Mutations in a minibinder against multimeric flavodoxin WrbA

The target is multimeric flavodoxin WrbA from Oscillospiraceae, possibly a single domain of it.

Target sequence: MAKRMLALLGSPRRSGMVSRMLDVAVQRAEKAGWEVVRFDLYELALLPCTGCMACRGGACCPLPDRLPPLRRELLRCDLCVLAAPVYFANVPGPVKTMFDRLAGSVMEDTSTFPRPLLKKEQRYLLLTACTTPSPFSWLCGQSRGALRAMKEFFGTAGMRKLGSVVFAGSRGKSALPDGVRRKILARMDRLLGGVRQGG

Starting binder sequence: QLEEDVERYYGDPAALRWFLRKFLRFVEEIPDDDDNADDAFRDIYAFFSLALRRSGNRRLYRRFERIDRQFHRKMERIRRRQ

This is the structural model for those sequences.
């Protein structure tokens, strides 16, 4: 059976650097014969979580929007790639909304720590860009804060990290630097590089 | 960009002290599953080595060197666990 990739764009800029970073990962997966499903979180426009707790026990959130197809793809993917810019050492609002809305789908509450509902065979890759150039984006905790927020969701869900790539100093760039592109491909190859396409 | 950043800060010991505190925090908070710290450190090292040499501030340079050693010890521990 073909492997499946869920590609999540968490940027308001459809043609921006974060979207181009995601495109690199998607194209690599497609070349390897993977099935890719894409969601643009800003276009999806998920409603904010109301805290009703109806999703406990793995049930889908009852809010009447387009969460169900995204939830379904997350539960069955072999790889999830999340690409989002750094906003205030964190993720953009629509990304956080998605995390909140999926809480009952990825974890179950216990008396001590949440029990993950996804599997360690499911991998995740984090792609982010920060307008602040290096080293100051790192010294001020901007990039690390965004990575921590994304890692918290996927880690609590029980997925295993494939890697992360940060593009610092993205302001005013007209193209994705070759170095950033190569890092994304190198991360993808940790999963894809041991598998050859059958004739 | 490096030259512009060095020019902006080499004569400002308060800013350099503030950045050194941030560098220490960066090192202390490197996660066990990190795959970005080596690239970030390359840029951090280039900035401090040039700015602190040009400043002539020996106390801040020694502080930078201590944090540099902490970084290498931290990364060695992380690599052993992998």
């Amino acid at each position: 059976m073909a492997k499946r990739m869920l590609a999540l764009l968490g940027s308001p800029r459809r043609s921006g650097m974060v979207s181009r970073m995601l495109d690199v990962a998607v194209q690599r997966a497609e070349k390897a014969g993977w099935e890719v499903v894409r969601f643009d979180l800003y276009e999806l426009a998920l409603l904010p979580c109301t805290g009703c707790m109806a999703c406990r026990g793995g049930a889908c959130c009852p809010l009447p929007d387009r969460l169900p197809p995204l939830r379904r793809e997350l539960l069955r993917c072999d790889l999830c790639v999340l690409a989002a810019p750094v906003y205030f050492a964190n993720v953009p609002g629509p990304v956080k909304t998605m995390f909140d809305r999926l809480a009952g789908s990825v974890m179950e509450d216990t008396s001590t720590f949440p029990r993950p509902l996804l599997k360690k065979e499911q991998r995740y890759l984090l792609l982010t860009a920060c307008t602040t150039p290096s080293p100051f984006s790192w010294l001020c905790g901007q990039s690390r804060g965004a990575l921590r927020a994304m890692k918290e969701f996927f880690g609590t869900a029980g997925m295993r990290k494939l890697g992360s790539v940060v593009f610092a100093g993205s302001r005013g760039k007209s193209a994705l630097p070759d170095g950033v592109r190569r890092k994304i491909l190198a991360r993808m190859d940790r999963l894809l590089g041991g598998v050859r396409q059958g004739g | 960009q490096l030259e512009e950043d060095v020019e902006r800060y080499y004569g400002d010991p308060a800013a350099l002290r503030w950045f050194l505190r941030k560098f220490l925090r960066f090192v202390e908070e490197i996660p066990d599953d990190d795959d970005n710290a080596d690239d970030a450190f390359r840029d951090i090292y280039a900035f401090f080595s040039l700015a602190l040499r040009r400043s002539g501030n020996r106390r801040l340079y020694r502080r930078f060197e201590r944090i540099d050693r902490q970084f290498h010890r931290k990364m060695e521990r992380i690599r052993r666990r992998q």

Every structure and every effect on binding described here is predicted by computation, not measured.

1. Q: In the starting binder, F26 in helix 2 rests against target W138 and R144, with a backbone hydrogen bond to R144. Loop residue N36 touches W138 and hydrogen-bonds to target S164. What do F26I and N36R do together? A: They cause a large predicted loss, and the starting design remains the current lead. The variant cannot be placed reliably on the target, so its contacts are unknown. Losing the aromatic ring or crowding the loop with a long, positive arginine could be responsible.

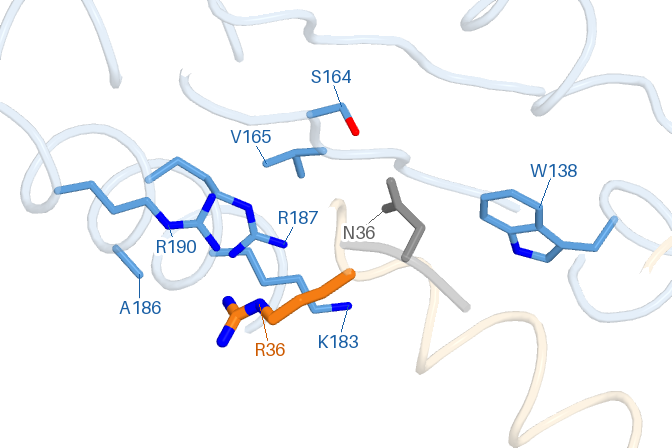
N36R overlaid on the earlier design's pose near target W138, S164, K183 and R187, with the old side chain gray, the new one orange and target residues blue. In every panel, a dashed line is a polar contact in that particular model; the text follows the consensus of the predictions, so the two can differ.

2. Q: Binder loop residue D35 touches target G163, hydrogen-bonds to S164 and R187, and forms salt bridges with R187 and R190. Binder I44, in helix 3, lies against target P135 and L139. How does D35I with I44L fare? A: Predicted affinity falls sharply, and neither mutation is kept. No dependable binding arrangement emerges. Removing the well-connected carboxylate seems a likelier cause than exchanging similar hydrophobic side chains, but this variant cannot separate them.

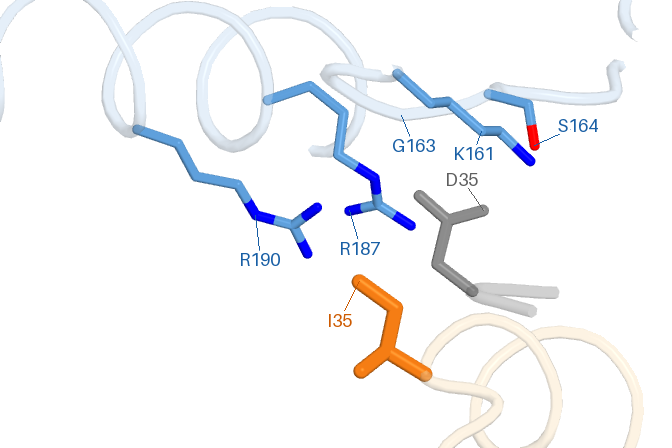
D35I with target K161, G163, S164, R187 and R190.

3. Q: In binder helix 3, D39 forms a salt bridge with target K183, while F48 has no lasting target contact. What follows from D39Y and F48W? A: The pair is predicted to be strongly deleterious and is dropped. The binder's position becomes uncertain. Tyrosine cannot replace the negative charge, and tryptophan may be too bulky for its surroundings; either could matter.

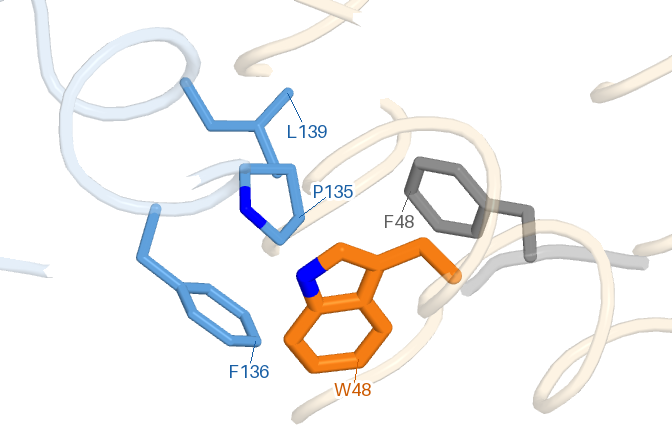
F48W overlaid on the earlier design's pose, with target P135, F136 and L139.

4. Q: Binder F19, in helix 2, sits against target F136, and loop residue I30 only grazes target R144. What is the effect of F19H plus I30F? A: A large predicted loss leaves the current lead unchanged. The modelled complex is too uncertain to read contacts from. A more polar histidine may be a poor partner for F136, or the new phenylalanine may disturb the loop.

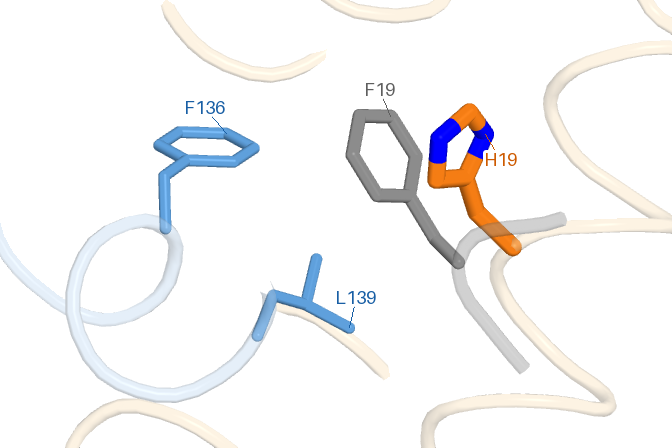
F19H with target F136 and L139.

5. Q: D5, in binder helix 1, touches target F136. What happens with D5W? A: Predicted affinity rises, and this variant becomes the current lead. W5 keeps the contact with F136 and also reaches target P133 and P135. A broad indole ring probably covers this nonpolar patch of proline and phenylalanine rings better than a small, charged aspartate, which prefers to stay in water.

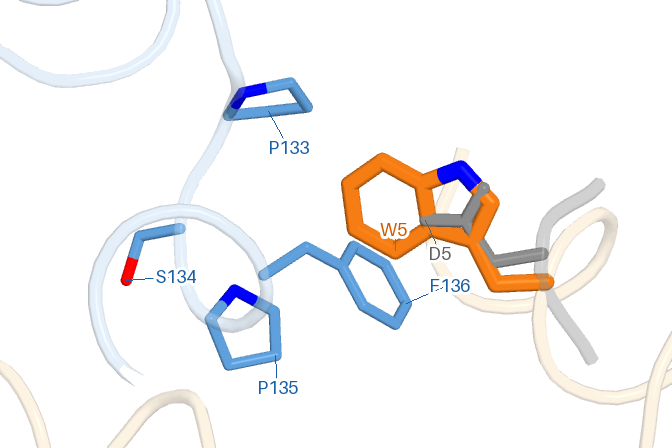
D5W with target P133, S134, P135 and F136.

6. Q: In binder helix 2, P13 makes no consistent target contact, and K22 lies against target L139. How do P13V and K22R affect the design? A: They bring a predicted gain, and both join the current lead. R22 still touches L139 and adds a hydrogen bond to its backbone, while binder F19 now meets L139 too. V13 stays out of the interface. The new bond may help, as may removing a proline from the helix, so the credit cannot be assigned.

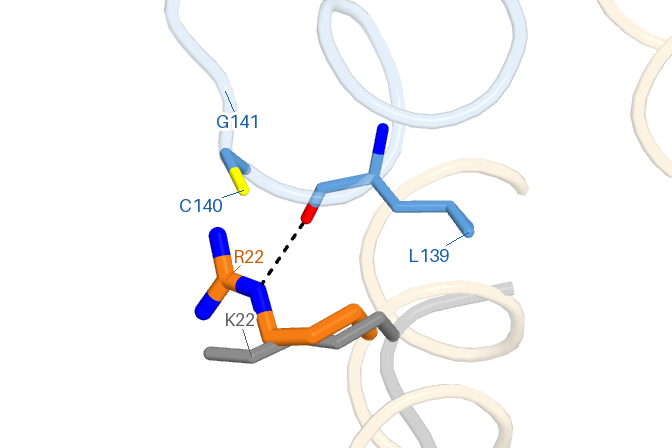
K22R with target L139, C140 and G141.

7. Q: Binder F23, in helix 2, just brushes target L139, and binder D39 pairs with target K183. What comes of F23P with D39T? A: Predicted affinity falls steeply, so the current lead stands. No trustworthy placement of the binder is found. Proline within a helix removes a backbone hydrogen-bond donor and may distort the fold, while threonine gives up the salt bridge. As in variant 3, the cost of changing D39 alone is unknown.

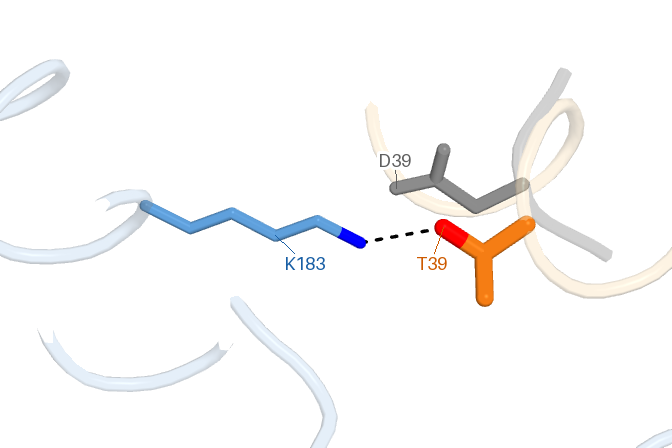
D39T with target K183.

8. Q: Binder W5 covers target P133, P135 and F136 from helix 1. What does the reversion W5D do? A: It is predicted to be deleterious, and W5 stays. D5 touches only F136, although binder F47 picks up a contact with P135. This agrees with variant 5 and suggests that covering the nonpolar patch still matters after the changes in helix 2.

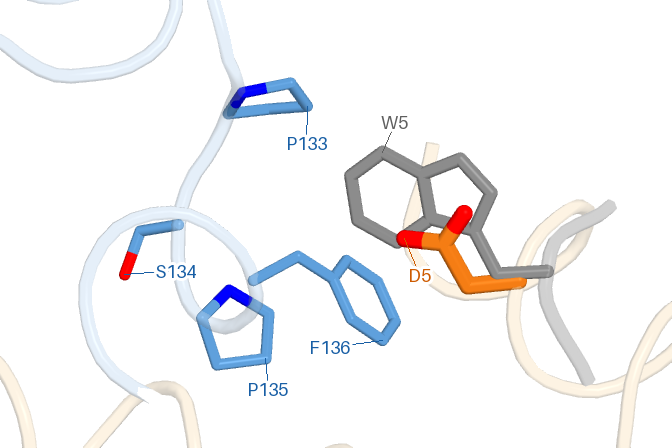
W5D with target P133, S134, P135 and F136.

9. Q: Q70, in binder helix 4, has no persistent contact with the target. What does Q70A change? A: The mutation is predicted to be about neutral and is not carried forward. A70 likewise stays off the target, while binder D33 adds close packing to its salt bridge with target K151. Glutamine and alanine both suit helices, which may explain the tolerance.

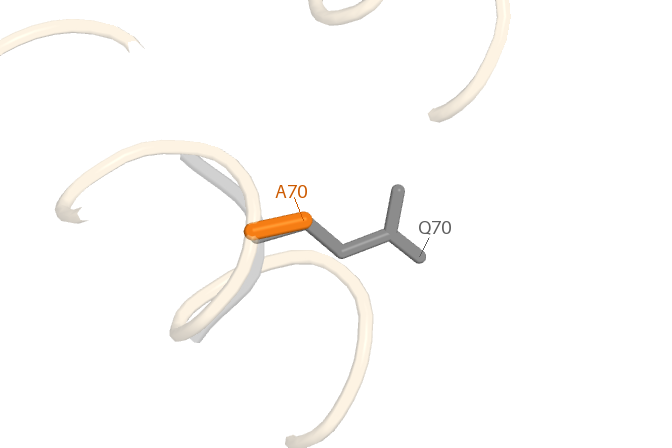
Q70A, with no target residue near enough to draw.

10. Q: From its loop, binder D35 engages target G163, S164, R187 and R190. How does D35M fare? A: The result is a large predicted loss, and D35 is retained. The variant has no reliable bound position. Like isoleucine in variant 2, methionine cannot reproduce the carboxylate's salt bridges and hydrogen bonds. With no second mutation involved, this points to D35 as a polar anchor.

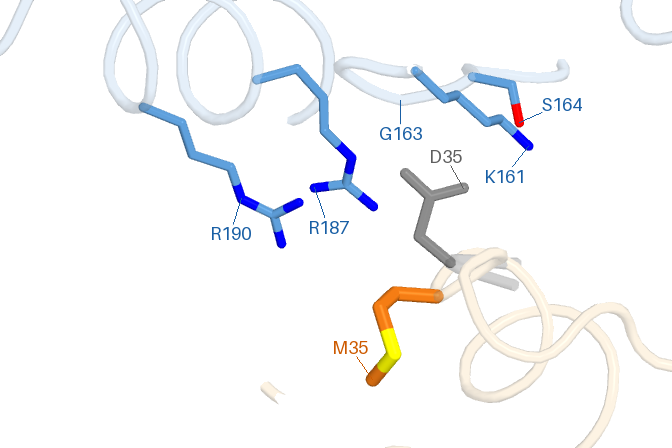
D35M with target K161, G163, S164, R187 and R190.

11. Q: Binder F19 now contacts target F136 and L139, and loop residue D33 forms a salt bridge with target K151. What do F19W and D33L do? A: Together they are predicted to be strongly deleterious, and both are discarded. W19 keeps the old contacts and adds target C140, but L33 loses hold of the target. The hydrogen bonds from binder R22 to the L139 backbone and from binder D35 to the target S164 side chain also disappear. These polar losses plausibly outweigh the extra packing.

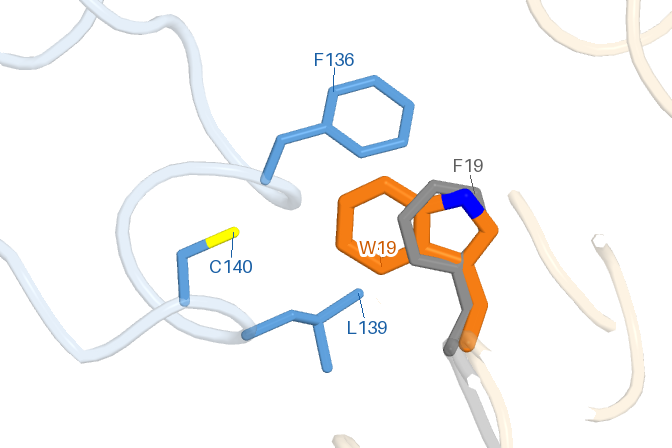
F19W with target F136, L139 and C140.

12. Q: F41, in binder helix 3, makes no sustained target contact. What is the effect of F41H? A: It is predicted to be beneficial and enters the current lead. H41 does not engage the target either, so the contacts do not explain the result. An indirect effect on the binder's own structure is possible.

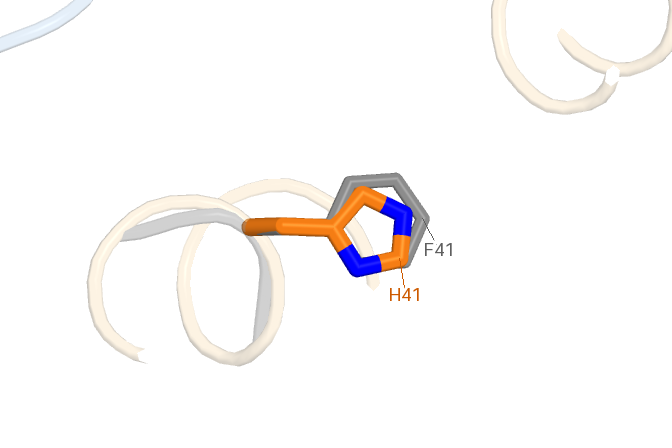
F41H, with no target residue close enough to show.

13. Q: Binder F26 lies against target W138 and R144, with a backbone hydrogen bond to R144, and binder F48 now lightly touches target L139. What follows from F26W with F48L? A: Predicted affinity rises, making this variant the current lead. W26 preserves the same contacts, while L48 has no regular target partner. The larger ring may fit better against tryptophan and arginine, consistent with the predicted loss when isoleucine occupies this position in variant 1. Neither variant isolates position 26, however, and L48 may contribute.

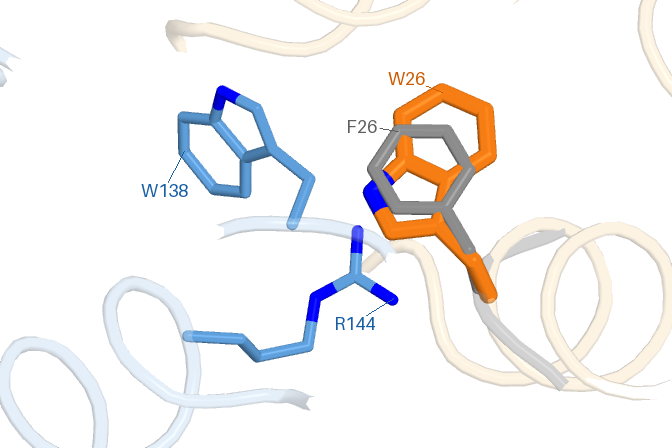
F26W with target W138 and R144.

14. Q: Binder loop residue N36 touches target W138 and hydrogen-bonds to S164. What happens with N36Y? A: A large predicted loss follows, and N36 stays. Y36 touches W138 and reaches target L147 but lacks the bond to S164. Next door, binder D35 gains a salt bridge with target K161 and stops packing against R187. The site appears to need a small polar side chain, which would also fit the arginine in variant 1.

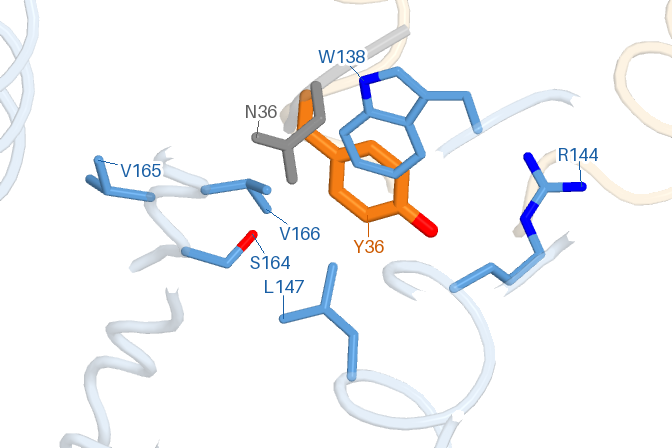
N36Y with target W138, R144, L147 and S164.

15. Q: D43, in binder helix 3, hydrogen-bonds to target S134 and sits against S134 and P135. How does D43N fare? A: Predicted affinity falls, and the current lead keeps D43. N43 makes the same contacts, so these alone do not account for the change. A charged carboxylate may accept a stronger hydrogen bond, or better suit the partial positive charge at the start of the target helix around P135.

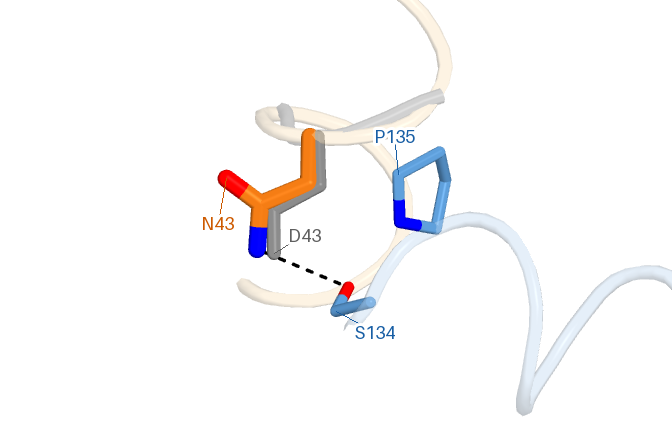
D43N with target S134 and P135.

16. Q: Y9, in binder helix 1, leans on target F136, and binder F19 touches F136 and L139. What comes of Y9A with F19W? A: The pair gives a predicted loss and is not kept. A9 no longer reaches the target, while W19 again adds target C140 to its contacts. Uncovering part of F136 is a plausible cause, though tryptophan may itself fit poorly at position 19, since variant 11 also carries it.

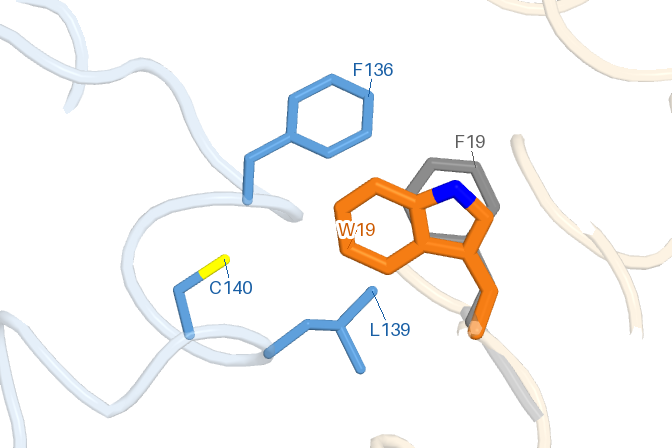
F19W with target F136, L139 and C140.

17. Q: Binder F19 rests on target F136 and L139, while binder D43 bonds to target S134 and touches P135. What do F19Y and D43E do together? A: They are predicted to be strongly deleterious, and the current lead is unchanged. Y19 retains both partners, and E43 keeps its contacts with S134 but loses P135. These small differences do not fully explain so large an effect. Glutamate may be too long for the site, or the tyrosine hydroxyl may sit badly in nonpolar surroundings.

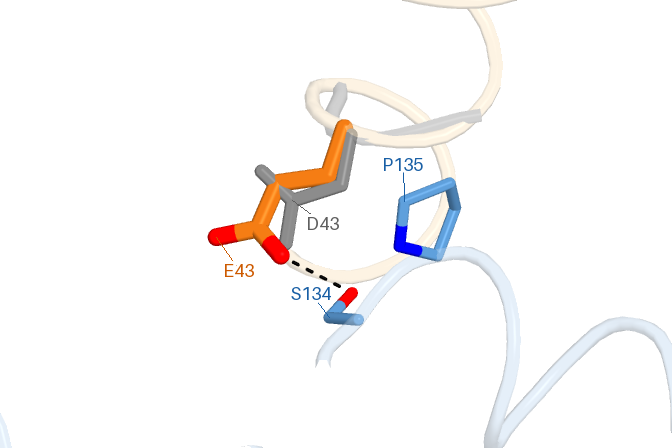
D43E with target S134 and P135.

The best design overall is variant 13, which carries D5W, P13V, K22R, F26W, F41H and F48L. It shows a large predicted gain over the start, and its interface is modelled with confidence.

Final binder sequence: QLEEWVERYYGDVAALRWFLRRFLRWVEEIPDDDDNADDAHRDIYAFLSLALRRSGNRRLYRRFERIDRQFHRKMERIRRRQ

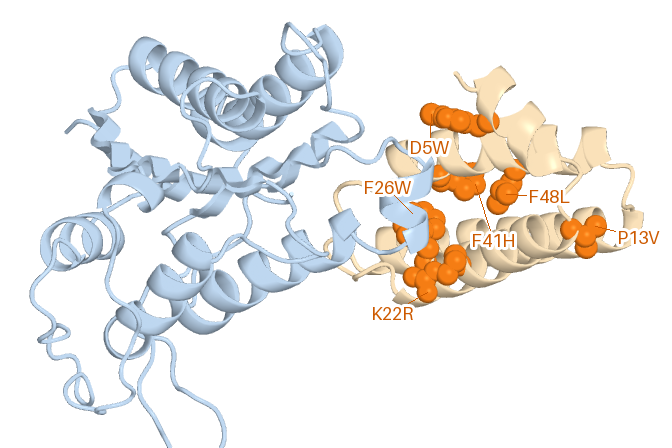
The whole final complex, with the target pale blue, the binder pale orange and side chains that differ from the start as orange spheres.

The predictions favor a binder that covers the target's nonpolar stretch of P133, P135, F136, W138 and L139. Tryptophan at binder position 5 has the most direct support, and Y9, F19, A40, I44 and F47 complete the cover. Arginine at 22, bonding to the L139 backbone, and tryptophan at 26, against target W138 and R144, also appear suitable, although each arrives with a second mutation.

Beside this patch, the predictions favor short polar and acidic side chains. Single mutations support binder D35 facing target S164, R187 and R190, binder N36 facing S164 and W138, and binder D43 facing S134. The salt bridges from binder D33 to target K151 and from binder D39 to target K183 look worth keeping, on the weaker evidence of paired mutations. Binder H41 is favored without an evident contact.

The predictions argue against a hydrophobic residue at binder position 35, a bulky one at 36 and loss of the charge at 43. Less directly, they disfavor replacing F19, trimming Y9, lengthening D43 or putting proline in the middle of helix 2. They favor added hydrophobic contact where it leaves the polar anchors intact.